# Designing a nanobody against a NifU family Fe-S cluster assembly protein

The target is the SUF system NifU family Fe-S cluster assembly protein of a Hydrogenedentes bacterium.

Target sequence: MADSRNLYEQVILDHNKNPRNYGKPAAADTIIDGLNPLCGDSFKIYVAFQNDVIECLHFEGDGCALSKASASLMTVLLEGKTREAALELEEALAAMLKSSPDTPVDESILGPLAAFSGVREYPTRIKCVMVAWQALAAAFSNRR

Starting nanobody, numbered sequentially along the chain: EVQLVESGGGLVQAGGSLRLSCVASGIITLVGKLAWYRQPPGNERDWVATIGGSITNYADSVKGRFTVSRDNAKNTLYLQMNSLEPEDTATYYCWDLLYNIWGQGTLVTVSS

Modelled complex:
């Protein structure tokens, strides 16, 4: 039987150890600060646009394993997407993290972000997962 | 059990064309950033092209001759290679940046 949980755990470990799009890029239109003082997470997020499309999305900083892996996944999933698509995915991630741990996760919507479903049992860790996403969403618009 | 599988390589004369395919198997859908790399005989793996969402990027050496695309319904990444030159001889690999997985490669040989 396929065990997607094992795959997702390895994705989190890999993105923490080998973060994608890490470091200050050559150029950015916007620099966004993400802070979670409870875990000591402190990130800078670098965004460049081509029209309404996120052409470049980088990050750097310090954080726990969950916050780094989440920021790394965010950059890969959102590069090439519009602001609207980015806000929709942030909203879907937030909704999953707020749901009961017993609620099934829709992997067709969340894809590899389903890896964070176990965090629902640890409310303080939800902020670790969301810090980069919430900073980006706030910068793009009101997240309504 | 998660694999990327390239196909479409072969022997072609200079000036010819080939289309490479890369299919993801298992439980993953190709949703992130995808790339083509190539490894010429006796050399290191070189970047060829990247596709993420609607944005494509190419190495200078292949610009105008190669086109990367994907078919989300078939969960397949493509590389259309036109005006092939002997310098394009290499094993071509696809790479999924999100999952950090590589295919096993497909050999392209361009003869003069």

All structures and binding effects described here are computed predictions, not laboratory measurements.

## Round 1: I28D

I28, in the nanobody's CDR1, only grazes the target's L7. With aspartate there, predicted affinity falls, and the starting sequence remains the working design. The variant cannot be placed on the target with confidence, but a charge beside a helical leucine is plausibly a poor match.

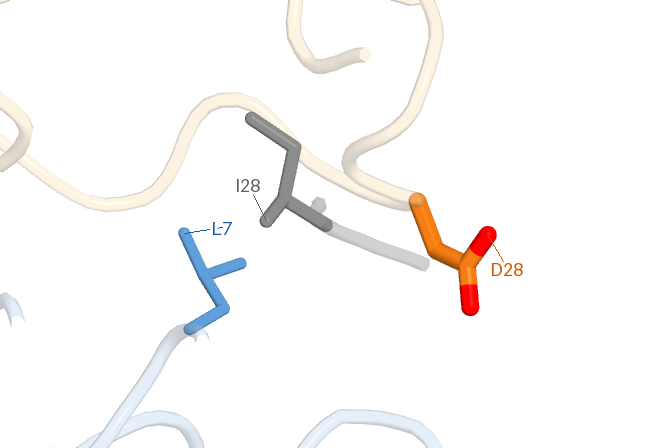
I28D near target L7, with the old side chain gray, the new one orange and target residues blue. In every panel, a dashed line is a polar contact in that particular model; the description keeps to bonds found in a majority of the models.

## Round 2: V31I

V31 in CDR1 rests against target P112. Predicted affinity rises with isoleucine, and this becomes the working design. I31 packs against target L77 instead, and binder Y99 picks up target Y8, although binder L98 loses target L73 and its backbone hydrogen bond to R20. The extra carbon probably fills this hydrophobic patch better.

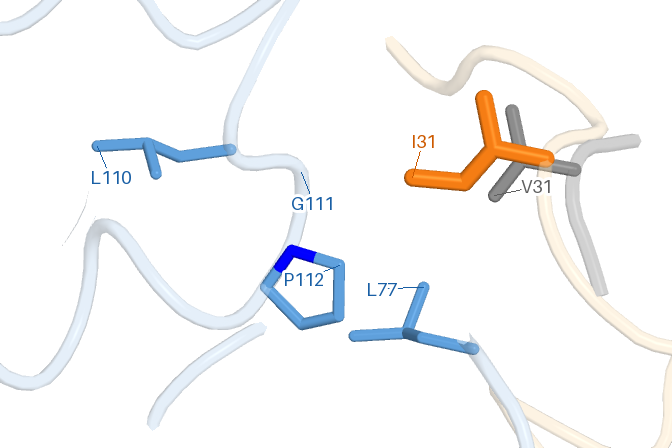
V31I with target L77, L110, G111 and P112.

## Round 3: I28P + G52V

Binder I28 brushes target L7, while G52 in CDR2 skims target E79 and G80. The pair comes out ahead in the prediction, and both substitutions are kept.

P28 lies lightly against target Y8, and V52 packs on target E79. Binder I31 adds P112, I55 adds E55, and L98 recovers its bond to R20. In exchange, binder I27 leaves S4, and S54 and I55 lose their backbone bond and packing, respectively, with target G80. Proline may stiffen CDR1 and valine may fill a gap, but their contributions cannot be separated.

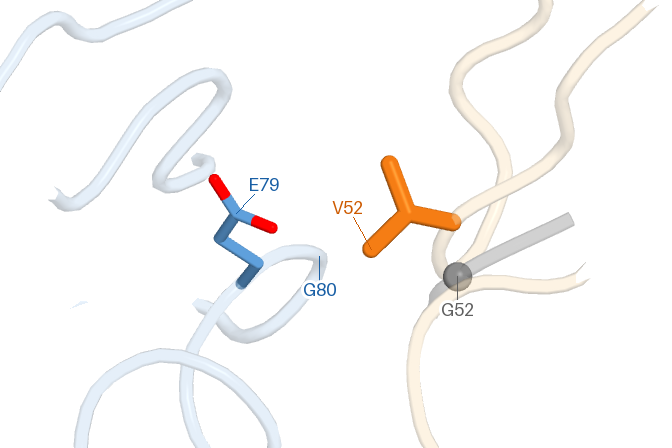
G52V with target E79 and G80.

## Round 4: G53T

Binder G53 makes only slight contact with target G80. Threonine brings a large decrease in predicted affinity and is dropped. It does pack against G80, but binder I55 loses both target V53 and E55. A side chain here seems to push CDR2 out of its seat, or the loop may need glycine's backbone freedom.

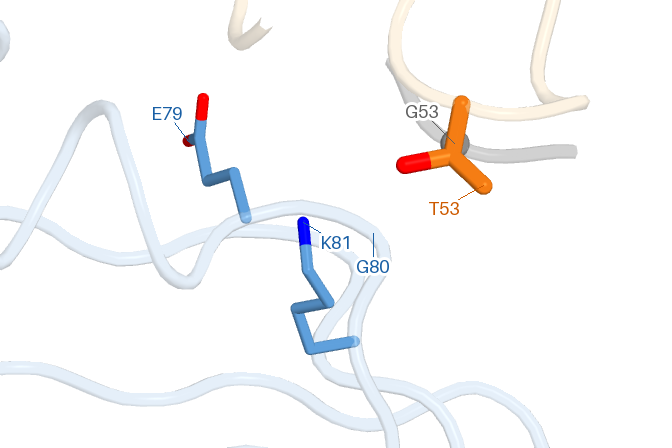
G53T with target E79, G80 and K81.

## Round 5: I55N

Binder I55 lies across V53 and E55 on a target strand. The asparagine variant comes out far behind in the prediction, so isoleucine stays. No reliable pose emerges; a short polar side chain presumably cannot cover the strand's nonpolar surface.

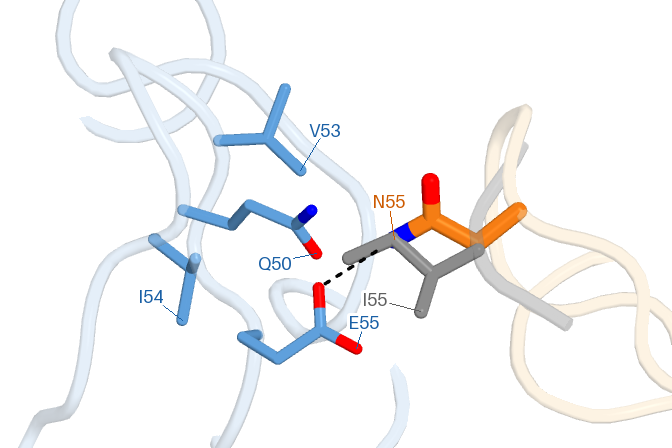
I55N with target Q50, V53, I54 and E55.

## Round 6: I31F

Binder I31 spans target L77 and P112. Predicted affinity decreases with phenylalanine, and the working design stands. The ring keeps both partners and adds target G111, while binder L98 gains L73 and L77. These contacts do not explain the loss, though a rigid ring may simply be too bulky here.

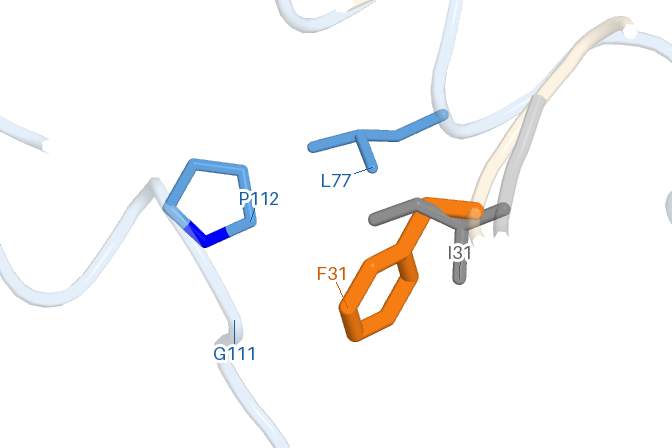
I31F with target L77, G111 and P112.

## Round 7: I55S + L98I

Binder I55 covers target V53 and E55. L98, in CDR3, hydrogen-bonds through its backbone to target H15 and R20 and packs against V76 and P112. Predicted affinity falls sharply, and neither substitution is kept. The pose is uncertain. Serine may fail as asparagine did, and isoleucine's branch near the backbone could disturb the hydrogen bonds.

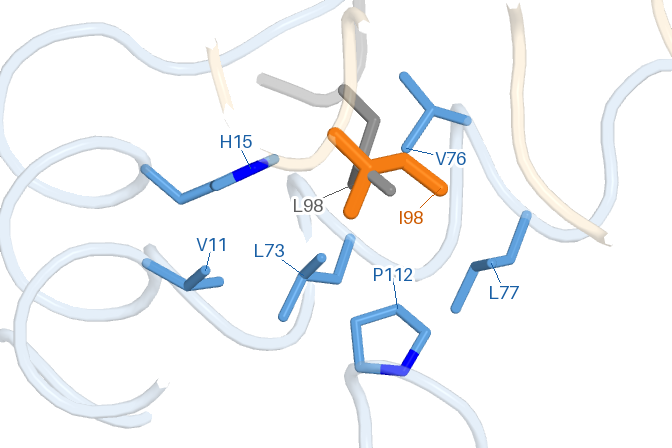
L98I with target V11, H15, L73, V76, L77 and P112.

## Round 8: I31V + L97I

Binder I31 touches target L77 and P112, while L97 in CDR3 packs on target R20 and V76 and makes a backbone hydrogen bond to R20. This variant comes out behind in the prediction and is set aside. V31 loses P112 and I97 loses V76, although binder L98 gains L73 and L77. Both new side chains have less reach, and either could account for the decline.

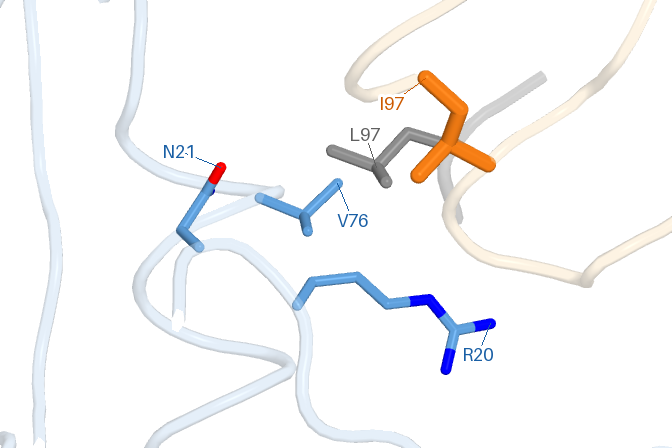
L97I with target R20, N21 and V76.

## Round 9: I27T + G32N

Both CDR1 residues make marginal contacts, I27 with target L7 and G32 with target V76. Predicted affinity decreases steeply, leaving the working design unchanged. Without a trustworthy pose, I can only suggest that polar groups suit these hydrophobic neighbors poorly, or that position 32 lacks room for a side chain.

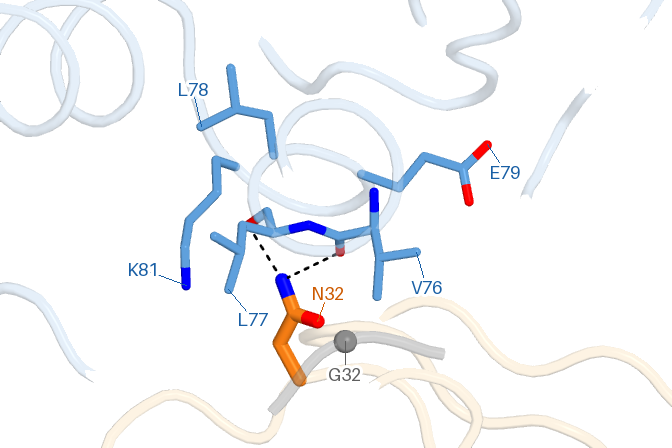
G32N with target V76, L77, L78, E79 and K81.

## Round 10: I55L

Binder I55 still sits on target V53 and E55. Leucine increases predicted affinity and joins the working design. Its partners are the same, so the contacts alone do not account for the gain. Moving the branch one carbon outward may give a closer fit to the strand.

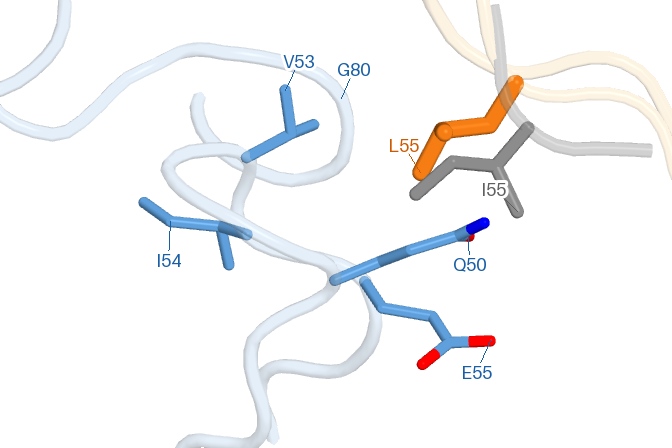
I55L with target Q50, V53, I54, E55 and G80.

## Round 11: G32V + K33R

Binder G32 grazes target V76, and K33 forms a salt bridge with target E79. Together the substitutions come out far behind in the prediction and are discarded. No convincing pose is found. Arginine preserves the charge but changes its geometry, while valine may crowd position 32, as asparagine may have done.

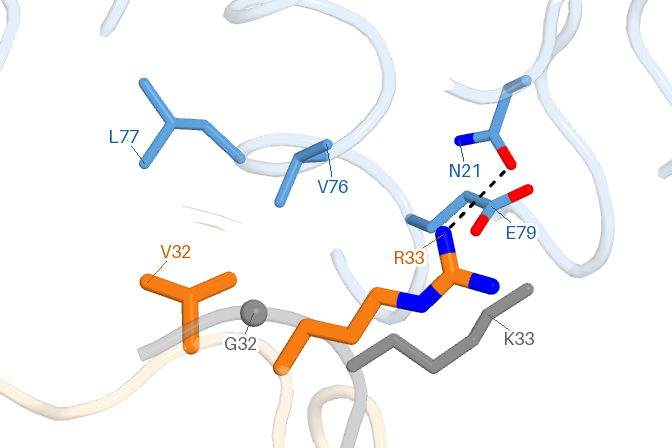
G32V + K33R with target N21, V76, L77 and E79.

## Round 12: G53Q + L55I

Binder G53 lies just against target G80, and L55 covers target V53 and E55. Predicted affinity falls a long way, so the working design is retained. Q53 packs on G80, while I55 holds V53 but loses E55. This resembles G53T and again suggests a displaced loop, although the return to isoleucine probably costs something too.

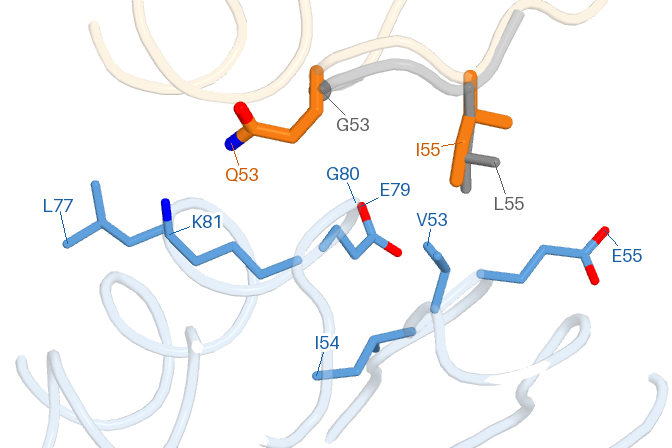
G53Q + L55I with target V53, I54, E55, L77, E79, G80 and K81.

## Round 13: L55R + L97K

Binder L55 packs on target V53 and E55, and L97 on target R20 and V76, with its backbone bonded to R20. The result is a large decrease in predicted affinity, and both leucines stay.

R55 keeps V53 and forms a salt bridge with E55. K97 keeps its R20 contacts and hydrogen-bonds to target N21, but loses V76. Exposed polar interactions compete with water and may not repay the lost hydrophobic packing; K97 also brings a positive charge close to R20.

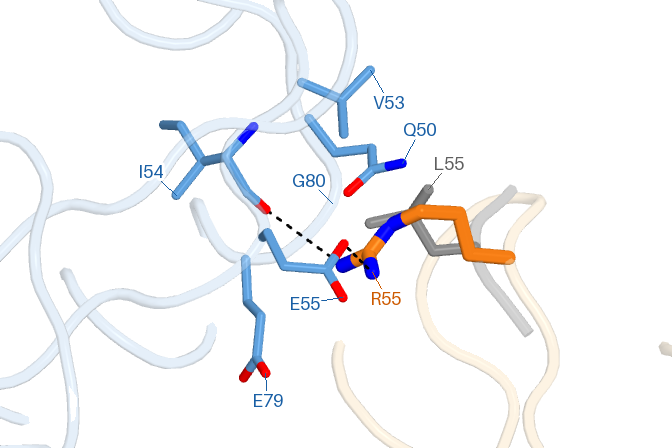
L55R with target Q50, V53, I54, E55, E79 and G80.

## Round 14: G53I + L98D

Binder G53 skims target G80, while L98 bonds to target H15 and R20 and nestles against V76 and P112. Predicted affinity falls heavily, and the pair is rejected. The model gives no dependable pose. Burying aspartate among nonpolar residues should be costly, and isoleucine may crowd CDR2, so either could be responsible.

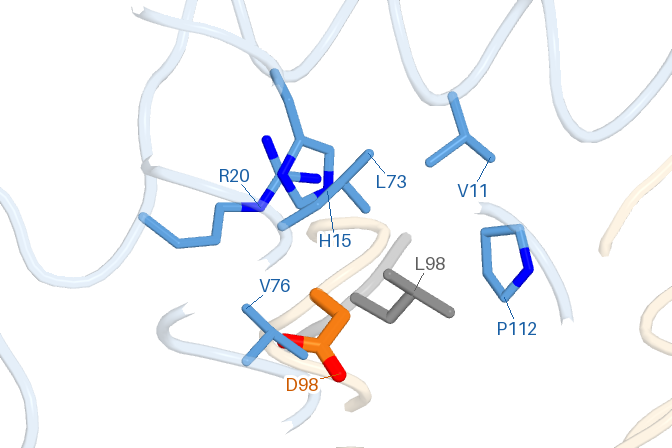
L98D overlaid on the earlier design's pose, with target V11, H15, R20, L73, V76 and P112.

## Round 15: L34Q + N57K

Neither L34 in CDR1 nor N57 in CDR2 has a steady contact with the target. Predicted affinity rises markedly, and both enter the working design. Q34 still has no stable partner, and K57 only brushes target E55, which hardly explains so large a gain. Lysine may offer longer-range attraction to that glutamate, or glutamine may alter how the loops are supported.

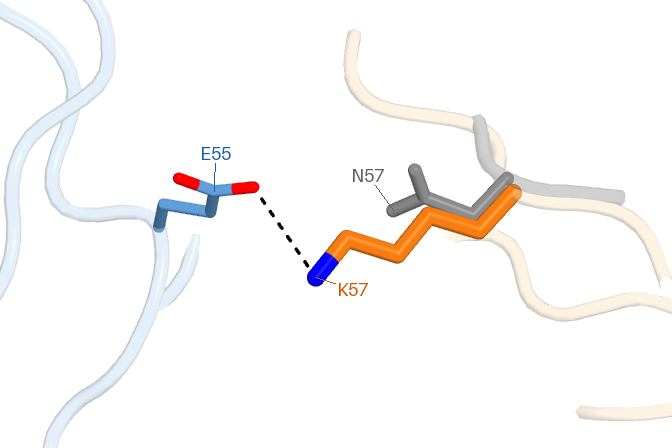
N57K with target E55.

## Round 16: L97V

Binder L97 packs against target R20 and V76 and bonds through its backbone to R20. Valine comes out far behind in the prediction, so leucine is retained. V97 keeps R20 but misses V76. Binder P28 also loses its packing on target Y8, while K33 gains a hydrogen bond to target N21. Isoleucine and lysine at 97 lost V76 too, suggesting that leucine's shape is what bridges the two target residues.

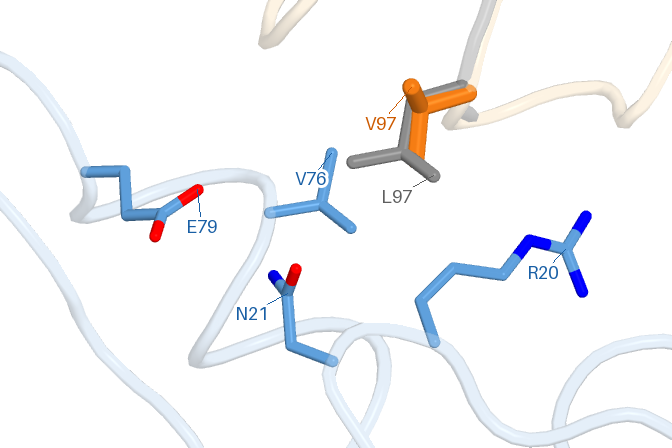
L97V with target R20, N21, V76 and E79.

## Round 17: V52F

Binder V52 packs against target E79. With phenylalanine, predicted affinity is essentially unchanged, and valine stays. F52 touches target E55, E79 and G80, and binder S54 regains its backbone bond to G80. There appears to be room for a ring, but the added contacts bring no net benefit.

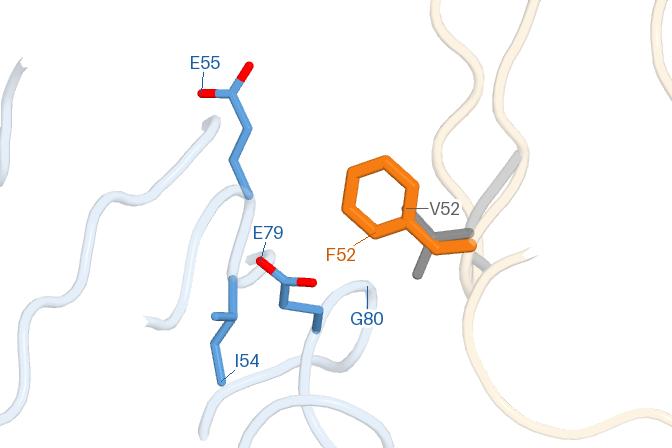
V52F with target I54, E55, E79 and G80.

## The final design

The best design is the one from round 15, carrying I28P + V31I + L34Q + G52V + I55L + N57K. Its interface is modelled confidently, and its predicted affinity is far above that of the start.

Final sequence: EVQLVESGGGLVQAGGSLRLSCVASGIPTLIGKQAWYRQPPGNERDWVATIVGSLTKYADSVKGRFTVSRDNAKNTLYLQMNSLEPEDTATYYCWDLLYNIWGQGTLVTVSS

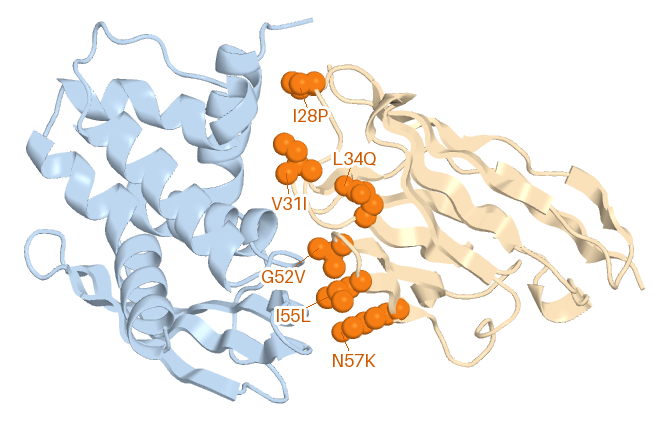
The final complex, with the target pale blue, the nanobody pale orange and the side chains that differ from the start as orange spheres.

## What this target wants from a binder

The predictions favor well-fitted hydrophobic side chains around a few polar anchors. In CDR3, leucine at 97 spans target R20 and V76, and leucine at 98 packs on V76 and P112. Their backbones hydrogen-bond to R20 and, for L98, H15. Binder Y99, never varied, covers target L7 and V11.

In CDR1, isoleucine at 31, beside target P112, is preferred to both valine and phenylalanine. Binder P28 rests on target Y8, and K33 pairs with target E79. In CDR2, leucine is favored at 55, over target V53 and E55, while 52 accepts valine or phenylalanine against E79. Binder Q34 and K57 are favored as a pair, for reasons that remain unclear.

The predictions argue against aspartate at 28, small polar residues at 55, shortening L97 and replacing G53. Binder G32 and L98 also look best left alone, though they were changed only alongside other residues. Extra contacts, even a new salt bridge, are no guarantee of higher predicted affinity.